Interviewer: The target is an IrrE N-terminal-like domain-containing protein.

Target sequence: MMTPETVCQEKGIDLVYFDGRGTNTPGMFNKKHNVIAIDTYLDGVYKHKVIYHELGHREHTASYYKLNKEKAELQADRCMIHHLLKEELYYWDNMEDFNYIQFMEKYELTSIADEVMIKKELEFLIS

Starting minibinder: MTEEERQEALVEKIANELAEEFSDLLPYRPNLKEGIKEFLNDIIIMAGTLDYEEVKDLGRAMMTAVRRPVLAAQ

Computed backbone of the complex, before any changes:
């Protein structure tokens, strides 16, 4: 069964929790120690989004991030979309029937950039 | 006070507080405070924040993750 917790475990990444209420930072990846800190009060779909997004920073050093923030954030979002799609496709008997619009609504990924990444990633996963 | 000087003061203050909180690691990590400062600077860059509570809470979470395997190896 694919969950954010099992994906992190498979990749040797520890999940730790902090109280992130009232902050603008729901999670953070630390590359040196392979740790994701996650707001303990996150739940449901948003918790999955945040963990998979931070997993996408796995190859980003702070030095790289400082100089390449926009690219790093797009890469992290692509990683998030990849894993969320894998979770959702697990429940479909026929992947051709998958409704990416419903996926976008469920995960609140409604921007034009999100849609482009979702369609591209879905093509990759089905091929 | 420059933004850089403000960041350094914030990091120094929080690193002192966390080094005390995690002082049980000092026998195994003699450069404990400097390691904490590295985490805090990474947090400021990656999370884009200079909020004292946010930086300290994230720093504590990272130090908690480090504490368990260090102590278990003893």
């Amino acid at each position: 069964m694919m969950t954010p917790e099992t994906v992190c475990q498979e990749k040797g990444i520890d999940l730790v929790y902090f109280d992130g209420r009232g902050t603008n930072t729901p999670g953070m990846f630390n590359k040196k120690h392979n740790v994701i800190a996650i707001d303990t009060y996150l739940d449901g779909v948003y918790k999955h989004k945040v963990i998979y997004h931070e997993l996408g920073h796995r190859e980003h050093t702070a030095s790289y991030y400082k100089l390449n923030k926009e690219k790093a954030e797009l890469q992290a979002d692509r990683c998030m979309i990849h894993h969320l799609l894998k979770e959702e496709l697990y429940y479909w008997d026929n992947m051709e029937d998958f409704n990416y619009i419903q996926f976008m609504e469920k995960y609140e990924l409604t921007s034009i950039a999100d849609e482009v990444m979702i369609k591209k990633e879905l093509e990759f996963l089905i091929s | 006070m420059t933004e850089e000087e403000r960041q350094e003061a914030l990091v120094e203050k929080i690193a002192n507080e966390l080094a005390e909180e995690f002082s049980d690691l000092l026998p195994y990590r003699p450069n404990l405070k400097e390691g904490i400062k590295e985490f805090l600077n990474d947090i400021i860059i990656m999370a884009g924040t200079l909020d004292y509570e946010e930086v300290k809470d994230l720093g504590r979470a990272m130090m908690t993750a480090v504490r368990r395997p260090v102590l278990a190896a003893q």

Designer: All structures and binding effects discussed here are computed predictions, not measurements.

Interviewer: What does the binder substitution p.Met46Trp do?

Designer: Met46, in the binder's second helix, rests against target Met28, His57, Ala62 and Tyr65. Tryptophan is expected to hurt, so the starting design remains the current lead. The variant cannot be placed reliably on the target. Perhaps a large, rigid indole ring fits poorly where flexible methionine can adapt.

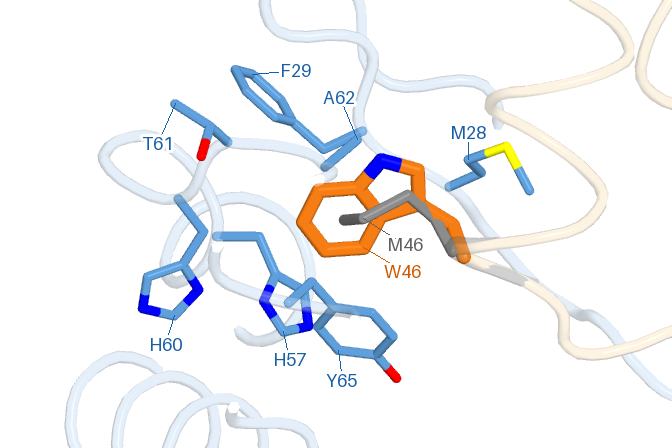
The p.Met46Trp site with target Met28, His57, Ala62 and Tyr65, showing the old side chain in gray, the new in orange and target residues in blue. Throughout, dashed lines are the polar contacts of just the one model drawn; the description keeps to bonds found in a majority of the models.

Interviewer: How about p.Met62Phe, in the third helix?

Designer: Binder Met62 lies against target Met28, Asn30 and Val35. The substitution brings a predicted gain and joins the current lead. Phenylalanine keeps those partners and also reaches target Ala37, suggesting that its flat ring covers this largely nonpolar strand surface more fully.

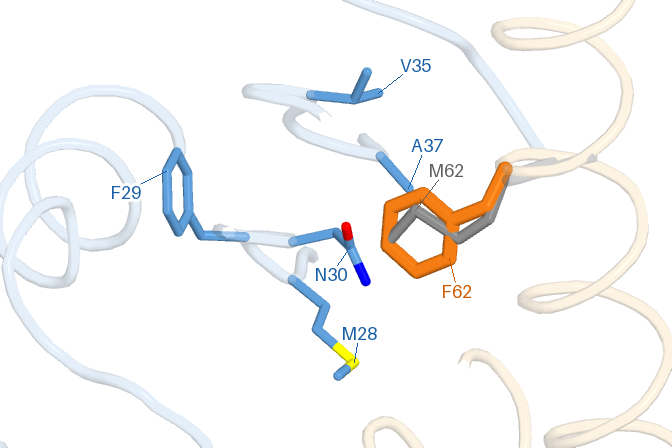
The p.Met62Phe substitution beside target Met28, Asn30, Val35 and Ala37.

Interviewer: What happens with p.Ile45Glu?

Designer: Ile45, in the binder's second helix, touches Ala62 and Lys66 on a target helix. The predicted loss is large, and isoleucine stays. No dependable bound arrangement emerges, so there are no new contacts to explain the result.

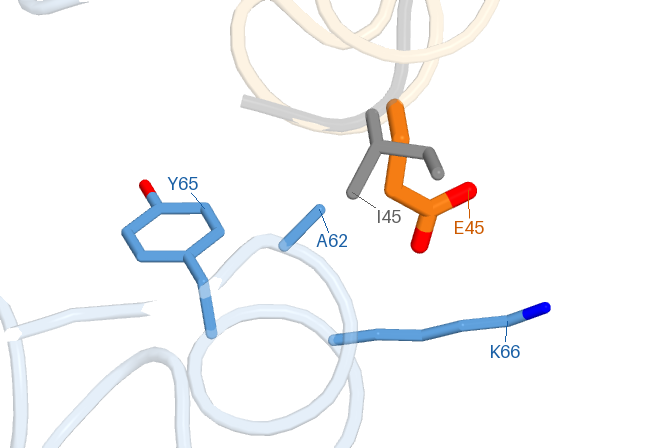
The p.Ile45Glu site with target Ala62, Tyr65 and Lys66.

Interviewer: And p.Ala61Tyr?

Designer: From the binder's third helix, Ala61 just grazes target Val16, Tyr17, Phe18 and Ala37. Tyrosine is predicted to destabilize the complex greatly and is not kept. How this variant would sit is uncertain, but a phenol ring probably needs much more room than these strands leave around alanine's methyl group.

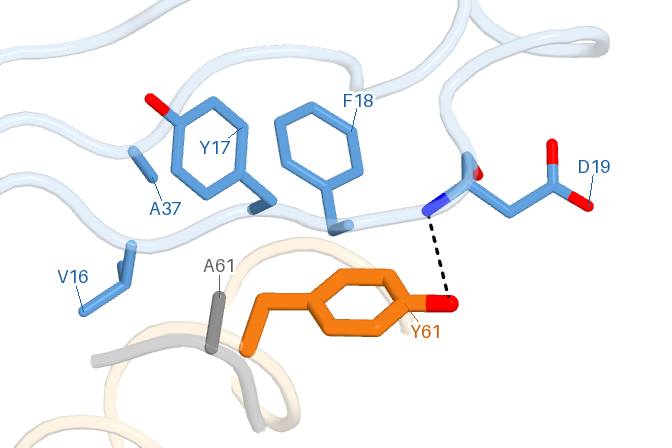
The p.Ala61Tyr substitution with target Val16, Tyr17, Phe18 and Ala37.

Interviewer: What comes of p.Glu53Arg?

Designer: Binder Glu53, also in the third helix, has no consistent contact with the target. Arginine is expected to help greatly, and the current lead now carries both Phe62 and Arg53. The new residue hydrogen-bonds to the backbone of Asp19 and Arg21 in a target loop. The likely advantage is that arginine has a long reach and can donate hydrogen bonds to backbone carbonyls, which charged glutamate cannot do.

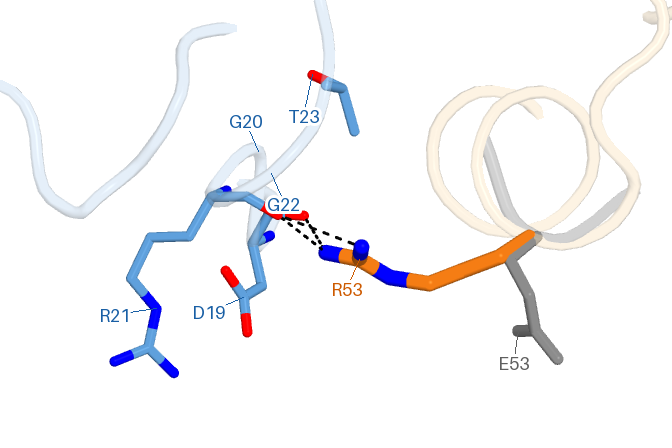
The p.Glu53Arg site with the target segment from Asp19 to Thr23.

Interviewer: How does p.Ile43Leu compare with that lead?

Designer: Ile43, in the binder's second helix, presses against target Met28. Leucine gives a large predicted loss and is dropped. It only brushes Met28. Elsewhere, binder Ala47 loses target Thr25 and binder Leu58 loses target Met28, although contacts form with target His57 and the Asn24 backbone. The two side chains are the same size, so the position of the branch probably matters to the fit.

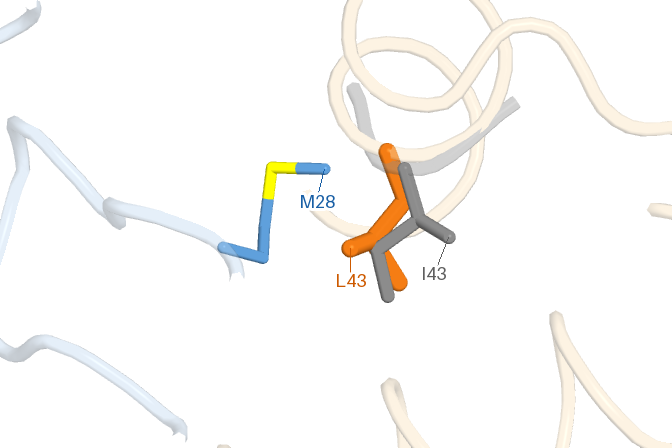
The p.Ile43Leu substitution next to target Met28.

Interviewer: What does p.Ile45Glu do now that the binder has Arg53?

Designer: Binder Ile45 still touches target Ala62 and Lys66. This time predicted binding is about the same, and the current lead stands. Glutamate lies against Lys66 without a salt bridge. Target Ala62 loses contact with binder positions 42, 45 and 46, and target His33 with binder Val66. These contacts don't explain the contrast with the earlier result, but the cost of a substitution apparently depends on the surrounding design.

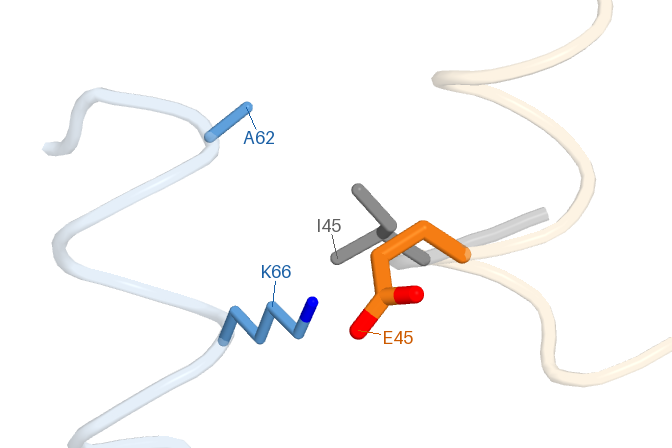
The p.Ile45Glu substitution with target Ala62 and Lys66.

Interviewer: What about p.Ala65Arg?

Designer: Ala65, in the binder's third helix, sits against target Val35. Arginine is expected to hurt, so alanine remains. The longer side chain keeps Val35, reaches target Val16 and forms a salt bridge with target Asp14. Contacts with target His57 and Asn24 appear elsewhere, but binder Leu58 and Val66 lose target Met28 and His33, respectively. The salt bridge may not repay that disturbed packing.

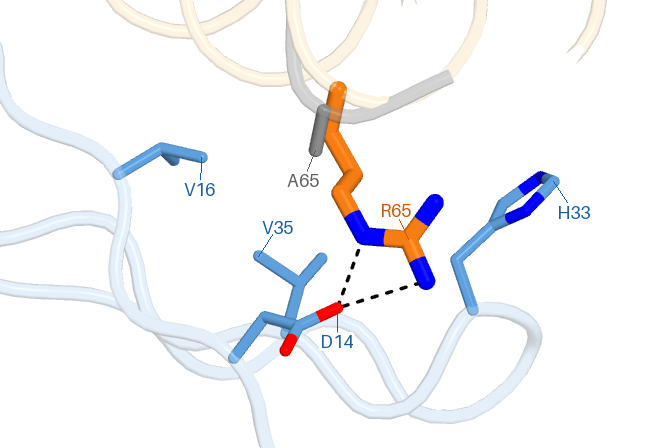
The p.Ala65Arg site with target Asp14, Val16, His33 and Val35.

Interviewer: How does p.Met46Glu fare?

Designer: In the current lead, Met46 meets target Met28, Ala62 and Tyr65. Glutamate is predicted to destabilize the complex and is set aside. It retains Met28 and Tyr65, but neither it nor binder Ile45 touches target Ala62. A carboxylate probably pays a price for shedding water among these mostly nonpolar neighbours.

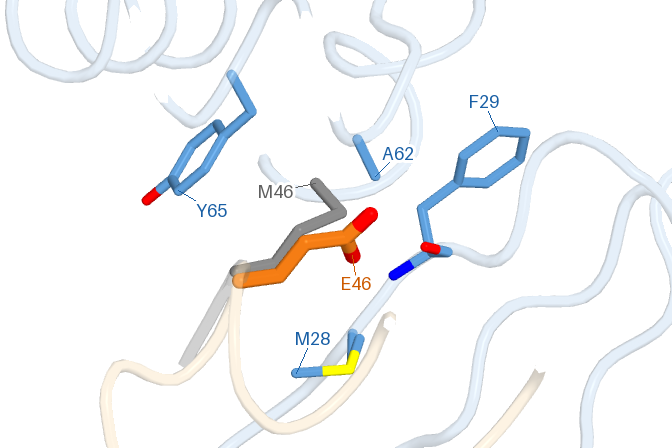
The p.Met46Glu substitution among target Met28, Ala62 and Tyr65.

Interviewer: And p.Val66Asn?

Designer: Val66, in the binder's third helix, leans on target His33. There is a large predicted loss, so valine stays. Asparagine still touches His33, while binder Glu38 gains packing against target Lys32 and binder Ala47 loses target Thr25. A polar amide may suit the histidine ring less well than valine's methyl groups, though the contacts hardly explain the size of the effect.

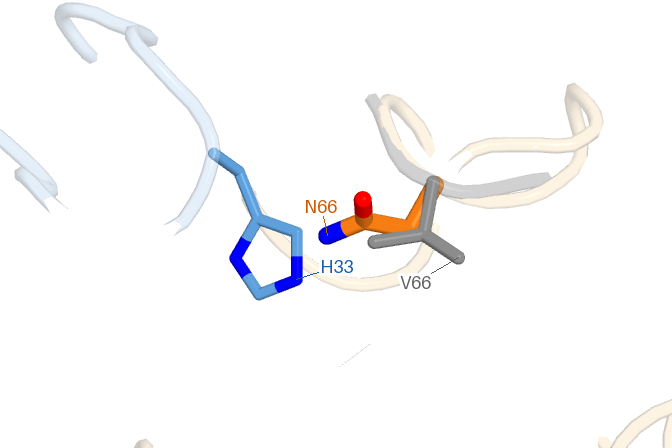
The p.Val66Asn site beside target His33.

Interviewer: What is the effect of p.Glu54Gln?

Designer: Glu54, in the binder's third helix, lies against target loop residues Thr23 and Thr25 and hydrogen-bonds to Thr25. Glutamine is expected to hurt badly and is not adopted. It keeps Thr23 and bonds to the backbone of target Gly22, but gives up Thr25. The charged carboxylate is plausibly the better hydrogen-bond acceptor for that threonine.

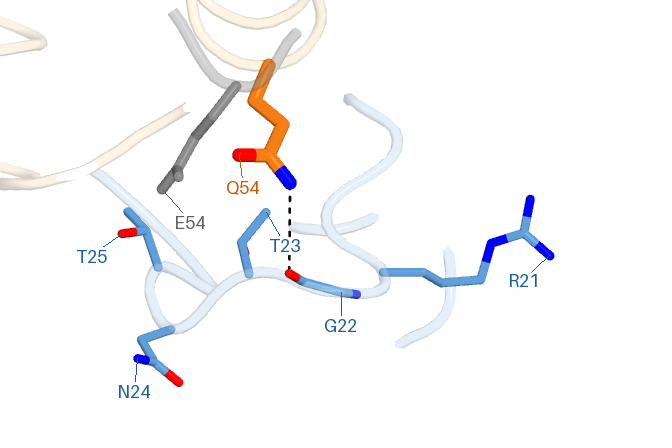
The p.Glu54Gln substitution with target Gly22, Thr23 and Thr25.

Interviewer: What does p.Ile45Val do?

Designer: Binder Ile45 has target Ala62 and Lys66 as its partners. Valine is predicted to be roughly neutral, leaving the current lead in place. It reaches the same residues, so isoleucine's extra carbon seems to contribute little.

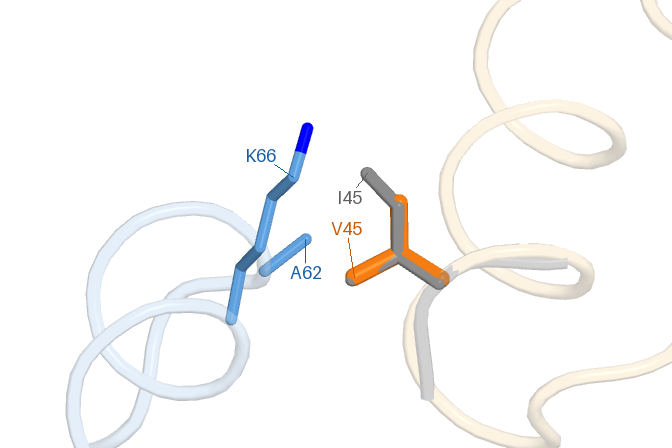
The p.Ile45Val site with target Ala62 and Lys66.

Interviewer: How about p.Glu38Pro?

Designer: Glu38, in the binder's second helix, forms a salt bridge with target Lys32. The result is a predicted loss, and glutamate is retained. Proline makes no lasting contact with the target. Removing the charge pair is one likely cost, and proline may also distort the helix because it lacks a backbone amide hydrogen. This variant cannot separate the two.

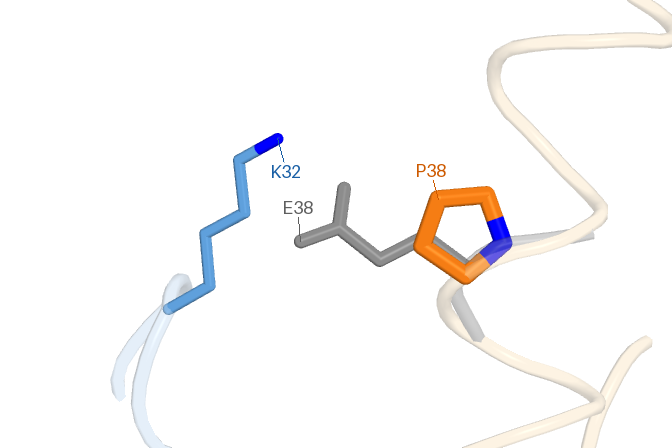
The p.Glu38Pro substitution near target Lys32.

Interviewer: What happens with p.Val66Ala?

Designer: Binder Val66 rests on target His33. Shortening it is predicted to destabilize the complex, so the current lead is unchanged. Alanine scarcely reaches the histidine. Together with the asparagine variant, this suggests that the position needs both nonpolar character and enough bulk.

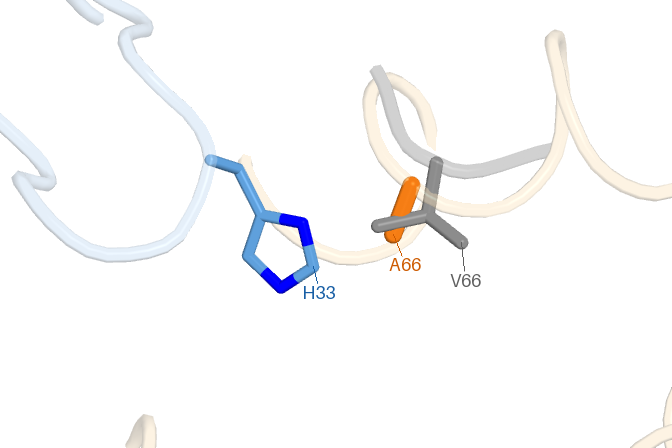
The p.Val66Ala site with target His33.

Interviewer: And p.Ile45Leu?

Designer: Again, binder Ile45 starts against target Ala62 and Lys66. No appreciable change in binding is expected, and isoleucine stays. Leucine preserves these contacts, though binder Asp42 loses target Ala62. Branching appears to matter much less here than at binder position 43.

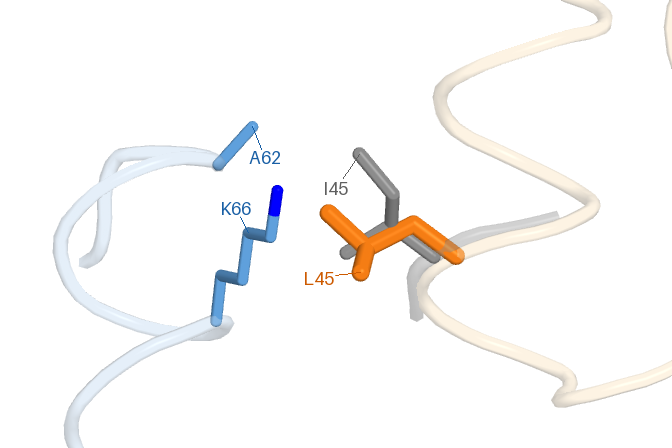
The p.Ile45Leu substitution beside target Ala62 and Lys66.

Interviewer: What comes of p.Ala47Leu?

Designer: Ala47, in the binder's second helix, touches target Thr25. Leucine is predicted to destabilize the complex severely and is left out. It keeps Thr25 and adds target Met28, while binder Glu38 gains packing with target Lys32. However, binder Asp42 and Ile45 lose target Ala62 and Lys66, respectively. The added bulk may lever the second helix away from the target's helix.

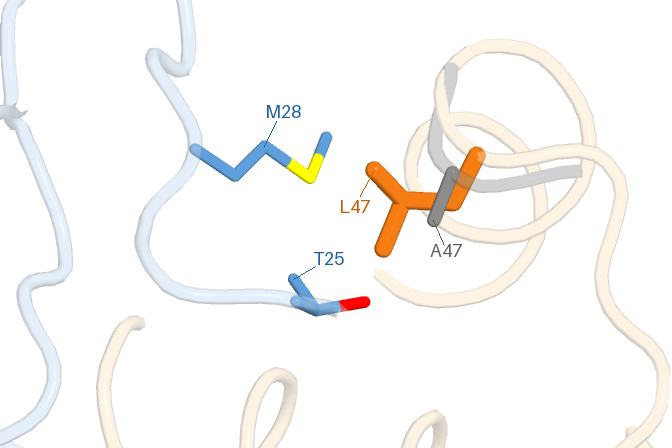
The p.Ala47Leu site with target Thr25 and Met28.

Interviewer: How does p.Phe39Ile fare?

Designer: Phe39, in the binder's second helix, contacts target Asn30 and His33. Isoleucine is expected to help, and it joins Arg53 and Phe62 in the current lead. It touches only His33, so the contacts alone don't account for the predicted gain. A smaller aliphatic side chain may settle more easily beside this loop.

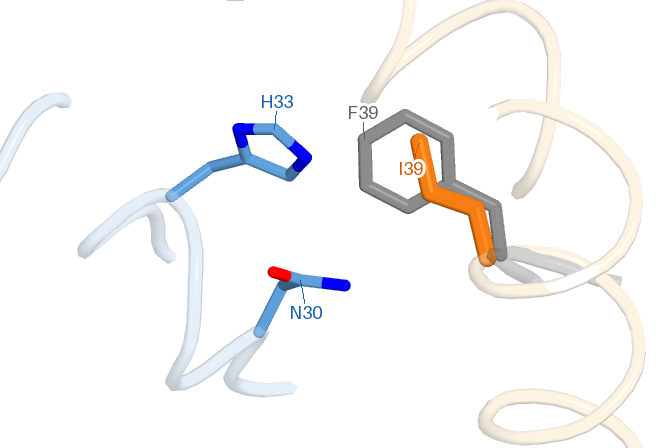
The p.Phe39Ile substitution with target Asn30 and His33.

Interviewer: What about p.Ala61Leu?

Designer: Binder Ala61 only skims target Val16, Tyr17, Phe18 and Ala37. Leucine brings a large predicted loss and is not kept. It packs against all of them, and binder Met46 gains target His57, but binder Leu58 loses target Met28. As with tyrosine, the likely trouble is crowding: a larger side chain can make more contact itself while spoiling its neighbours' fit.

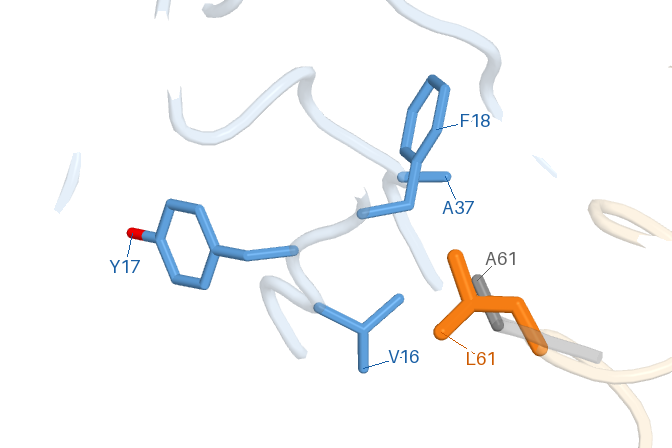
The p.Ala61Leu site with target Val16, Tyr17, Phe18 and Ala37.

Interviewer: Which design comes out best overall?

Designer: The one carrying p.Phe39Ile/p.Glu53Arg/p.Met62Phe. It shows a large predicted gain over the start, and its interface is modelled with confidence.

Final sequence: MTEEERQEALVEKIANELAEEFSDLLPYRPNLKEGIKEILNDIIIMAGTLDYREVKDLGRAFMTAVRRPVLAAQ

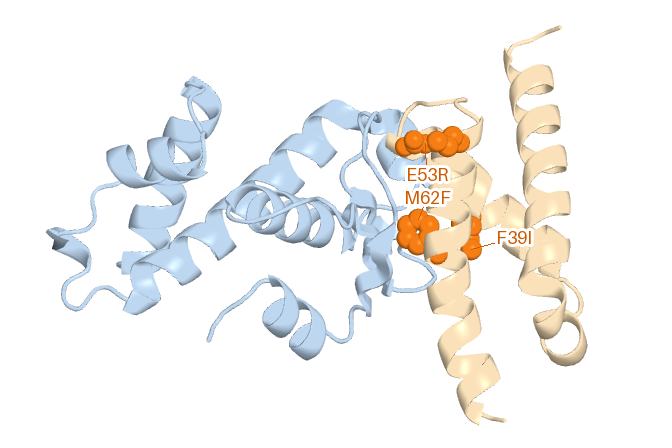
The whole final complex, with the target in pale blue, the binder in pale orange and the side chains of p.Phe39Ile/p.Glu53Arg/p.Met62Phe as orange spheres.

Interviewer: So what does this target want from a binder?

Designer: The predictions favor a closely fitted nonpolar centre around target Met28, supplied by binder Ile43, Met46, Leu58 and Phe62. They favor isoleucine's branching at 43, flexible methionine at 46 and an aromatic ring at 62. Beside target His33, they prefer medium-sized, branched nonpolar side chains, as in binder Ile39 and Val66.

At the target's loops, the predictions favor specific polar partners. In the final model, binder Arg53 hydrogen-bonds to the backbone of target Arg21, binder Glu54 bonds to target Thr25, and binder Glu38 pairs with target Lys32. Binder position 45 is more forgiving, accepting isoleucine, valine or leucine, although glutamate there ranges from neutral to a large predicted loss depending on the design.

The binder changes they disfavor are enlarging Ala47, Ala61 or Ala65, putting a negative charge or a bulky ring at 46, shrinking Val66 or making it polar, neutralizing Glu54, and placing proline at 38. An added contact is most likely to help when the surrounding packing survives it.